A binder for this site on the DUF3888 domain-containing protein from Turicibacter faces a mixed surface. Nonpolar side chains lie among charged ones across strand, helix and loop, so the binder must cover the greasy groups without leaving buried polar groups unpaired. The binder here is a 115-residue nanobody.

Target sequence: MKIHRMRQFLVMFSLVLTFNLVPKTAHAMNVNPESCEKLIINLLQPAIEEEMVKYYGEDLGKRVELYNYEMSILDLTAEPYKPTTVTLKITPMIGAHHPIGDYELYFSVDNAGEIKRLSFKPLKIYPETIERFQLTLPEME

Starting nanobody: QLQLVESGGGLVQAGGSMRLSCAASRNVEYFFMGWHRQAPGKQRELVAKILLDTGFYADSVKGRFTISRDNTKNTVYLQMNSLKVEDTAVYYCAAYDLATRTKYWGQGTQVTVSS

In silico complex, binder last:
Amino acid sequence: MKIHRMRQFLVMFSLVLTFNLVPKTAHAMNVNPESCEKLIINLLQPAIEEEMVKYYGEDLGKRVELYNYEMSILDLTAEPYKPTTVTLKITPMIGAHHPIGDYELYFSVDNAGEIKRLSFKPLKIYPETIERFQLTLPEME
Amino acid sequence: QLQLVESGGGLVQAGGSMRLSCAASRNVEYFFMGWHRQAPGKQRELVAKILLDTGFYADSVKGRFTISRDNTKNTVYLQMNSLKVEDTAVYYCAAYDLATRTKYWGQGTQVTVSS
Repeated sequence: MKIHRMRQFLVMFSLVLTFNLVPKTAHAMNVNPESCEKLIINLLQPAIEEEMVKYYGEDLGKRVELYNYEMSILDLTAEPYKPTTVTLKITPMIGAHHPIGDYELYFSVDNAGEIKRLSFKPLKIYPETIERFQLTLPEME
Repeated sequence: QLQLVESGGGLVQAGGSMRLSCAASRNVEYFFMGWHRQAPGKQRELVAKILLDTGFYADSVKGRFTISRDNTKNTVYLQMNSLKVEDTAVYYCAAYDLATRTKYWGQGTQVTVSS
């Protein structure tokens, strides 16, 4: 009886110790990473749309479709006393999910919430979509 | 801030071939590079352009002309085969910087196709 009670006490003490030694996930970041990515993309959506209209022009830009699930964050960097930076891959589309191209956008976001586009790089062009929809990219004008 | 220098133009017989070169003064890897031409009394027209490794062509030159690039030399090429008298024009190299939406032009090179 005494030995059995001590073993149960040691098991309970061990469970309490392991529970207390587990890092508190709420302090480290108790937020779903996919939800963070979605929020960041949603907050950047107006800036992304502005850049696509500037690139494609008003006529084509109105036909371009930007789907948040076709965007991904490639890098997110924050350092003390510096603007936050974010790099995204986007795939603008036209008509029933036909990709036009893959692009890399690089933004900074300062403490006042000002968003600046720091770079804009093409990664891939989809010739089949260009031909099918008879698209005119900016250089063709 | 960007200089484009065309070379390789001249006189060629119909059915012949010619290669134009466009040397850029700096890296143009992420630029839309292209060739335009202007025949006497006509408007300047797009001939071909290239972004990354993807080329686009005017219908009048498809299957005869090939655009390519060598980023280690900051150079864009236009290989012209099966030349026709209608291909006679001044050919201009163009560069379009997507990041700044700035277009740059070379001074042009004459191509003359004789029958």

Every structure and outcome below is computed, and none comes from measurement. Residues are numbered sequentially along each chain, not by an antibody scheme. Substitutions are always in the nanobody, and each round is compared with the reference, the best design so far.

## Round 1: Position 51

Q: Leu51 in CDR2 rests against target Pro122 and Ile125. After Leu51Phe, does predicted binding go down?

A: Yes, it goes down sharply. No reliable bound arrangement emerges, so the new contacts are unknown. A rigid ring probably fits poorly in the space that leucine fills. Leu51 stays.

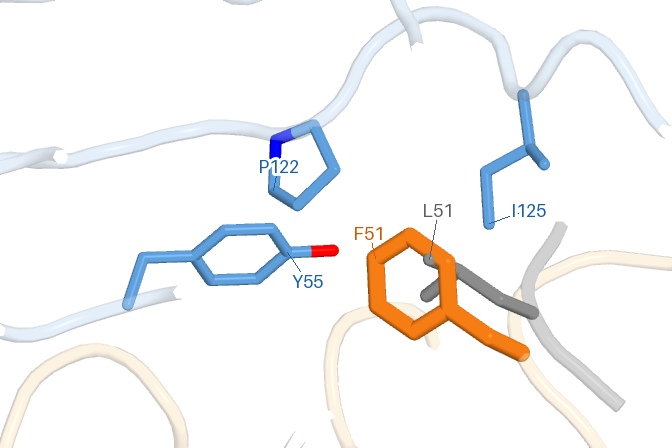
Leu51Phe is shown with the old side chain in gray, the new one in orange, and target Tyr55, Pro122 and Ile125 in blue. Each close-up shows one of several predicted models, with close polar atoms joined by dashes; some don't hold up in repeat predictions, and the text doesn't count them.

## Round 2: Positions 30, 34 and 101

Q: In CDR1, Tyr30 lies against target Lys121 and Pro122, while Gly34 has no steady contact. Arg101 in CDR3 touches target Lys54. Up, down or flat: how do Tyr30Asn, Gly34Asn and Arg101Ser affect predicted binding?

A: Down, by a wide margin. The variant cannot be placed confidently on the target. Losing the tyrosine ring may cost packing, but any of the three substitutions could be responsible, and none is kept.

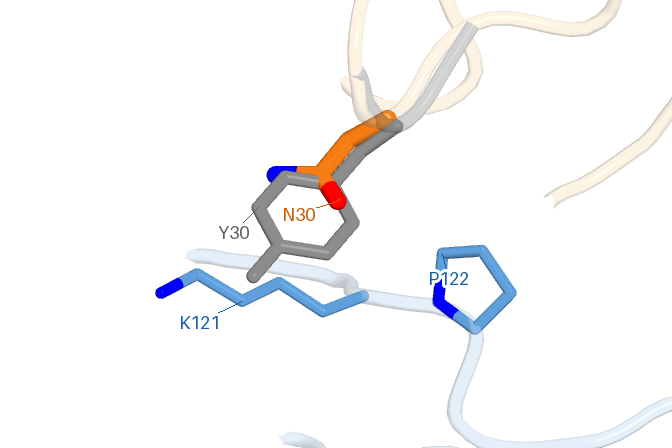
Tyr30Asn, laid onto the earlier design's pose, appears beside target Lys121 and Pro122.

## Round 3: Positions 30 and 103

Q: Tyr30 covers target Lys121 and Pro122, and Lys103 in CDR3 only grazes target Glu141. How would you characterise the impact of Tyr30Asp and Lys103Arg on the bound state?

A: The modelled bound state is strongly destabilised, and its geometry is uncertain. An aspartate near a target lysine offers opposite charge, but probably cannot replace a ring's broad contact. Its effect is not separated from that of Lys103Arg. The reference stands.

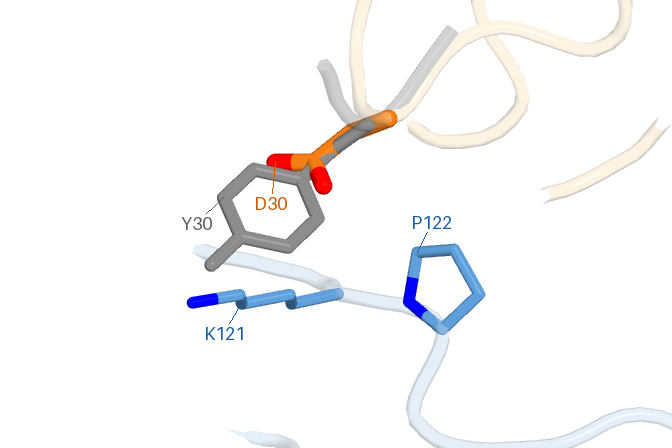
Tyr30Asp is shown with target Lys121 and Pro122.

## Round 4: Position 99

Q: Ala99 in CDR3 makes a backbone hydrogen bond to target Arg117. After Ala99Asp, does predicted binding go down?

A: No, it goes up instead. Asp99 keeps that bond, forms a salt bridge with target Arg117, touches target Ser119 and hydrogen-bonds to the backbone of target Phe120. A short polar side chain appears to suit this strand.

Elsewhere, nanobody His36 gains contact with target Met140, Phe56 reaches target Leu137, and Arg101 pairs with target Glu51, while Phe32 leaves target Glu139. This variant becomes the reference.

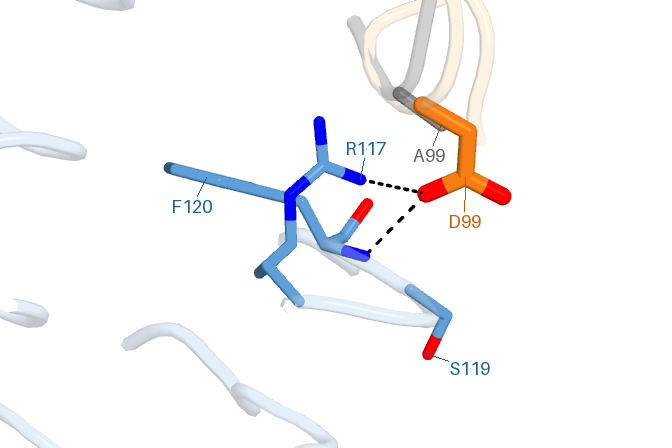
Ala99Asp is shown with target Arg117, Ser119 and Phe120.

## Round 5: Positions 30, 51 and 96

Q: Tyr30 and Leu51 both touch target Pro122, and Tyr96 in CDR3 now lies against target Pro138 and Met140. Up, down or flat: what do Tyr30Met, Leu51Met and Tyr96Leu do to computed binding?

A: Down, steeply, with no dependable model of the complex. All three replacements are nonpolar, which suggests that shape matters as well as greasiness, though no single position can be blamed. All are discarded.

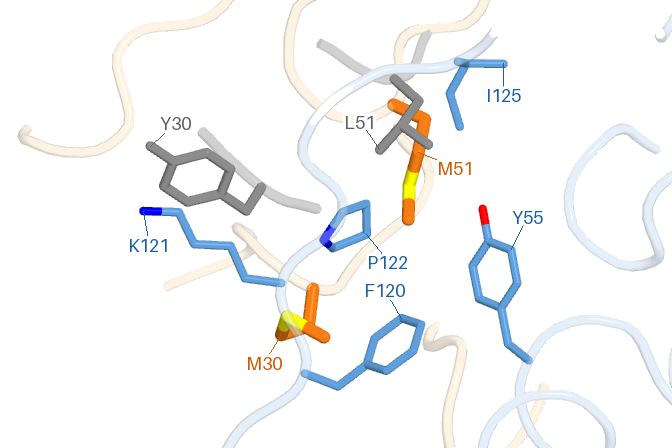
Leu51Met and Tyr30Met appear among target Tyr55, Phe120, Lys121, Pro122 and Ile125.

## Round 6: Position 51

Q: Leu51 sits against target Pro122 and Ile125. What impact does Leu51Trp have on the bound state?

A: It is predicted to be greatly destabilised, and the nanobody finds no convincing placement. Both phenylalanine and tryptophan fare badly as lone substitutions, so room here is probably limited. Leucine remains.

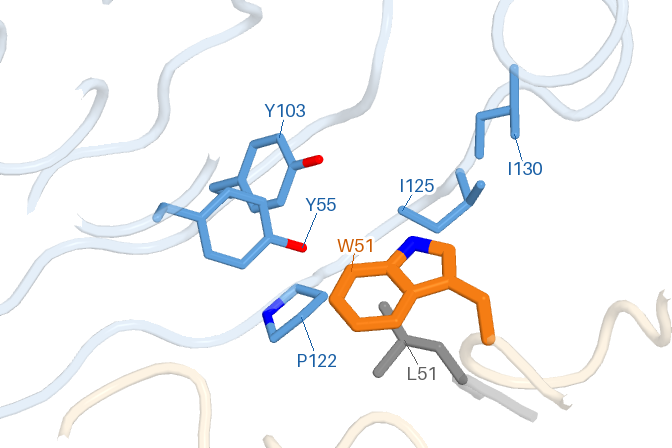
Leu51Trp is shown with target Tyr55, Tyr103, Pro122, Ile125 and Ile130.

## Round 7: Positions 51, 56 and 98

Q: Leu51 touches target Pro122 and Ile125, Phe56 in CDR2 touches target Ile130 and Leu137, and Leu98 in CDR3 nestles against target Tyr55, Phe120 and Pro122. After Leu51Ile, Phe56Trp and Leu98Asn, does predicted binding fall?

A: Yes, it falls a long way. Ile51 keeps leucine's partners, Trp56 trades target Leu137 for Ile125, and Asn98 loses target Pro122. Nanobody Trp105 gains a hydrogen bond to the backbone of target Glu141. Placing a polar amide in a nonpolar cluster is a plausible cost, although Leu98Asn is not tested alone. The reference is unchanged.

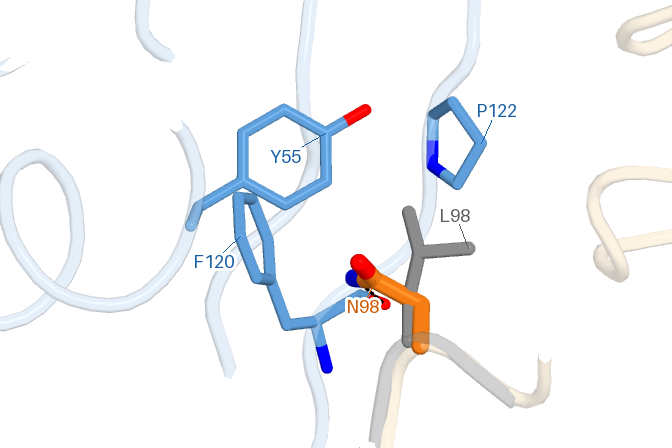
Leu98Asn is shown with target Tyr55, Phe120 and Pro122.

## Round 8: Position 52

Q: Leu52 in CDR2 lies along the target strand at Pro122, Leu123 and Lys124. Up, down or flat: how does Leu52Tyr affect expected binding?

A: Down, markedly. The model gives no trustworthy contacts. Either the ring's bulk or its hydroxyl could be hard to accommodate against the strand. Leu52 is retained.

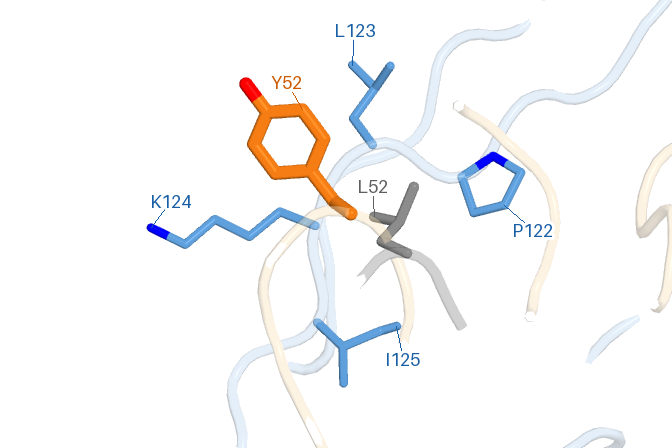
Leu52Tyr appears beside target Pro122, Leu123, Lys124 and Ile125.

## Round 9: Position 52

Q: Leu52Phe replaces the same leucine, lying on target Pro122 to Lys124, with a ring that has no hydroxyl. How would you describe its effect on the bound state?

A: The computed bound state is severely destabilised and again poorly defined. The hydroxyl alone therefore cannot explain the previous round, and aromatic size or shape is the likelier problem. Leucine stays.

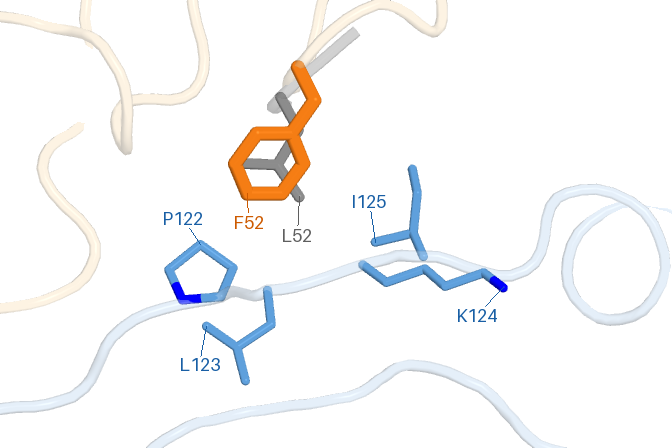
Leu52Phe appears beside target Pro122, Leu123, Lys124 and Ile125.

## Round 10: Positions 33, 99 and 101

Q: Met33 in CDR1 brushes target Met140, and Asp99 engages target Arg117, Ser119 and Phe120. Arg101 pairs with target Glu51 and touches target Lys54, but sits near the like charge of target Arg117. After Met33Ile, Asp99Glu and Arg101Met, does predicted binding drop?

A: Yes, it drops heavily, leaving no credible complex to inspect. Glutamate's extra carbon might spoil the fit to the strand, but the other substitutions could matter as much. None is carried forward.

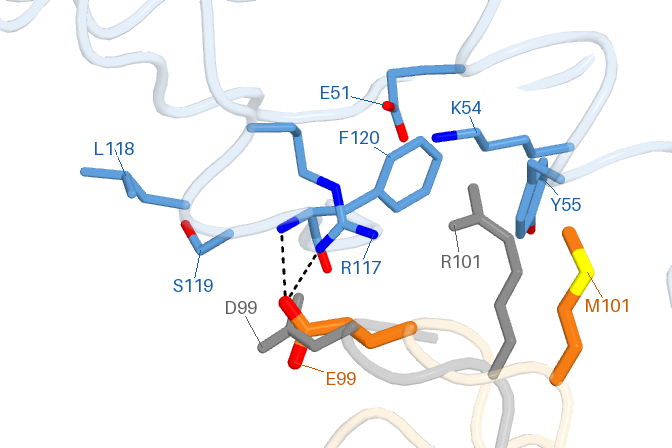
Asp99Glu and Arg101Met are shown with target Glu51, Lys54, Tyr55 and Arg117 to Phe120.

## Round 11: Positions 30, 32 and 103

Q: Tyr30 touches target Lys121 and Pro122, and Phe32 in CDR1 touches target Leu137 and Met140. Lys103 lies against target Met140 and Glu141, hydrogen-bonding to their backbone. Up, down or flat: how do Tyr30His, Phe32Trp and Lys103Arg affect modelled binding?

A: Flat, or nearly so. His30 keeps tyrosine's partners. Trp32 hydrogen-bonds to target Tyr55 and touches target Leu137 and Glu139, while Arg103 bonds to the backbone of target Pro138 and forms a salt bridge with target Glu139. These gains may be offset by losses, including Phe56's contact with target Leu137. The reference holds.

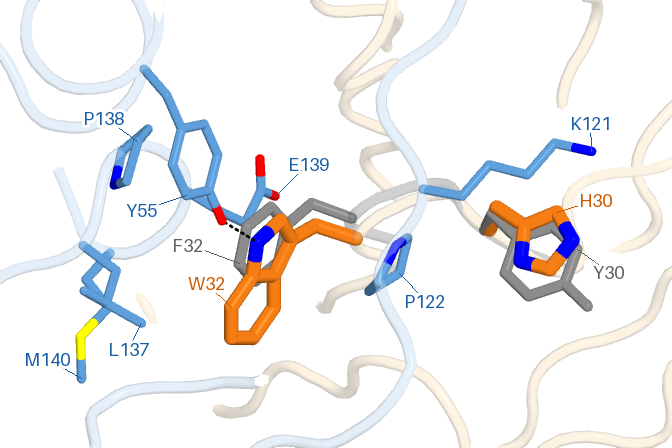
Phe32Trp and Tyr30His appear with target Tyr55, Lys121, Pro122 and Leu137 to Met140.

## Round 12: Positions 54 and 101

Q: Thr54 in CDR2 touches Pro127 in a target helix, and Arg101 sits among target Glu51, Lys54 and Arg117. How would you characterise the impact of Thr54Val and Arg101Lys on the bound state?

A: The bound state is predicted to be stabilised. Val54 reaches target Ile125 as well as Pro127, whereas Lys101 loses the salt bridge and only skims target Lys54. Nanobody His36 and Trp105 also lose contact with the target's tail. Swapping a hydroxyl for a methyl plausibly suits the nonpolar patch, though less repulsion from target Arg117 could contribute. Both substitutions enter the reference.

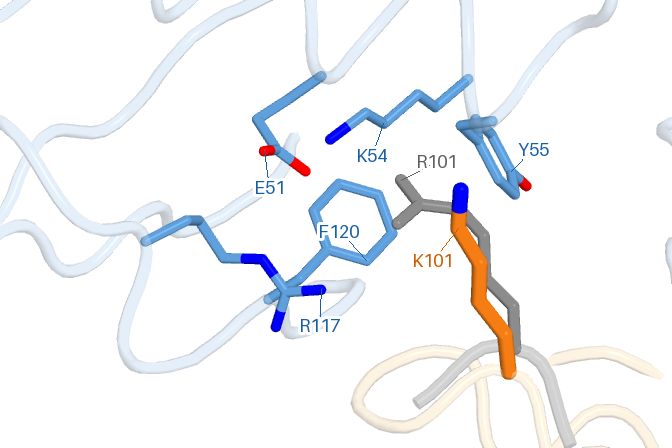
Arg101Lys is shown with target Glu51, Lys54, Tyr55, Arg117 and Phe120.

## Round 13: Positions 30 and 56

Q: Tyr30 rests on target Lys121 and Pro122, and Phe56 now spans target Ile130, Thr136 and Leu137. After Tyr30Phe and Phe56Val, does predicted binding go down?

A: Yes, it goes down. Phe30 keeps the same partners, but Val56 no longer reaches target Ile130. That shorter reach is a likely cause, although the missing tyrosine hydroxyl cannot be excluded. Neither substitution is kept.

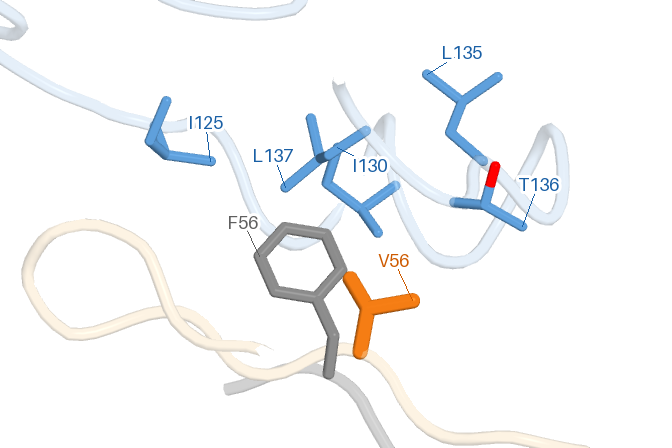
Phe56Val is shown with target Ile125, Ile130, Leu135, Thr136 and Leu137.

## Round 14: Positions 96, 99 and 101

Q: Tyr96 now touches target Glu139 and Met140, Asp99 engages target Arg117, Ser119 and Phe120, and Lys101 grazes target Lys54. Up, down or flat: how do Tyr96Arg, Asp99Ser and Lys101Arg affect predicted binding?

A: Up. Arg96 hydrogen-bonds to the backbone of target Glu139. Ser99 gives up the salt bridge but keeps the other strand contacts, and Arg101 hardly meets target Lys54. Nanobody Phe32 and Lys49 gain contact with target Met140.

Positive charge may suit the target's acidic tail, and the salt bridge seems dispensable in this combination, but the credit cannot be divided. All three substitutions are carried forward.

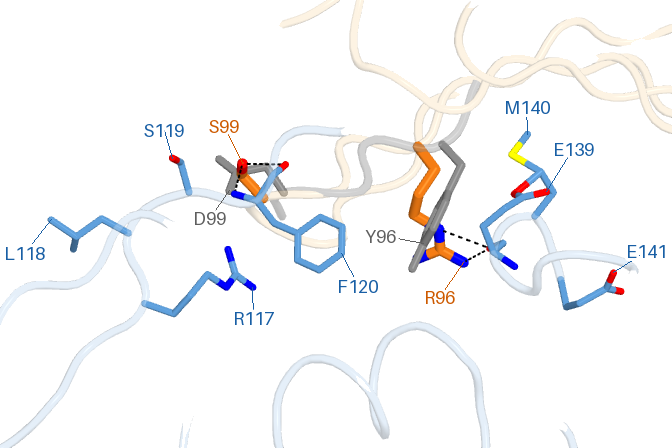
Asp99Ser and Tyr96Arg appear with target Arg117 to Phe120 and Glu139 to Glu141.

## Round 15: Position 103

Q: Lys103 lies against target Met140 and hydrogen-bonds to its backbone. What impact does Lys103Met have on the bound state?

A: Its modelled stability is essentially unaltered. Met103 keeps the packing without the hydrogen bond, and nanobody Lys49 replaces Arg96 in bonding to the backbone of target Glu139. A long side chain may be enough here, charged or not. The reference keeps Lys103.

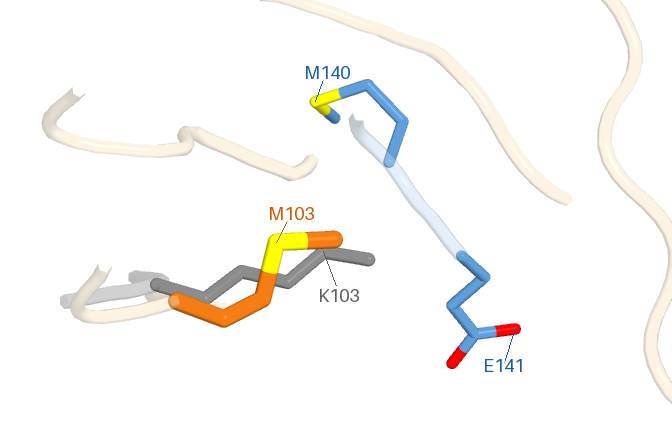
Lys103Met is shown with target Met140 and Glu141.

## What the predictions favor

The best design is the round 14 variant, which differs from the start by Thr54Val, Tyr96Arg and Ala99Ser. It is predicted to bind far better than the start, and its interface is modelled with confidence.

Final nanobody: QLQLVESGGGLVQAGGSMRLSCAASRNVEYFFMGWHRQAPGKQRELVAKILLDVGFYADSVKGRFTISRDNTKNTVYLQMNSLKVEDTAVYYCAARDLSTRTKYWGQGTQVTVSS

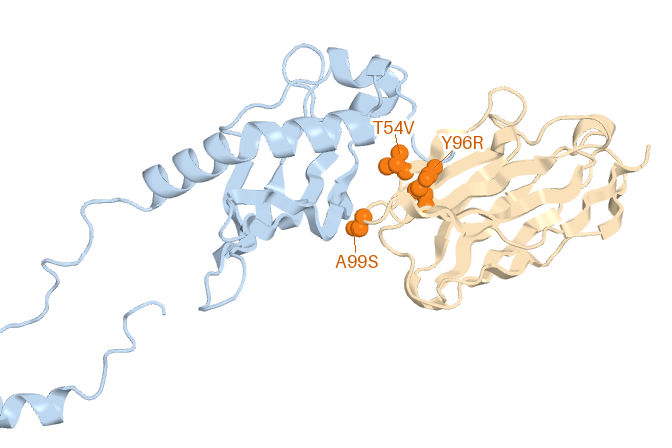
The whole final complex shows the target in pale blue and the nanobody in pale orange, with side chains that differ from the start as orange spheres.

The predictions favor a nonpolar core around target Pro122, made of a ring at nanobody position 30 and leucines at 51, 52 and 98. Beside it, compact Val54 covers target Ile125 and Pro127, while Phe56 reaches from target Ile130 to Leu137.

Polar contacts flank this core, largely to the target's backbone. Nanobody position 99 suits a short polar residue, serine or aspartate, along target Arg117 to Phe120. Nanobody Lys49, Arg96 and Lys103 hydrogen-bond to the target's tail while Phe32 packs against it, and position 103 also tolerates methionine.

The clearest thing to avoid is an aromatic ring at nanobody position 51 or 52. On the weaker evidence of combined substitutions, the predictions also disfavor removing the ring at 30, shrinking 56, making 98 polar or lengthening 99 to glutamate.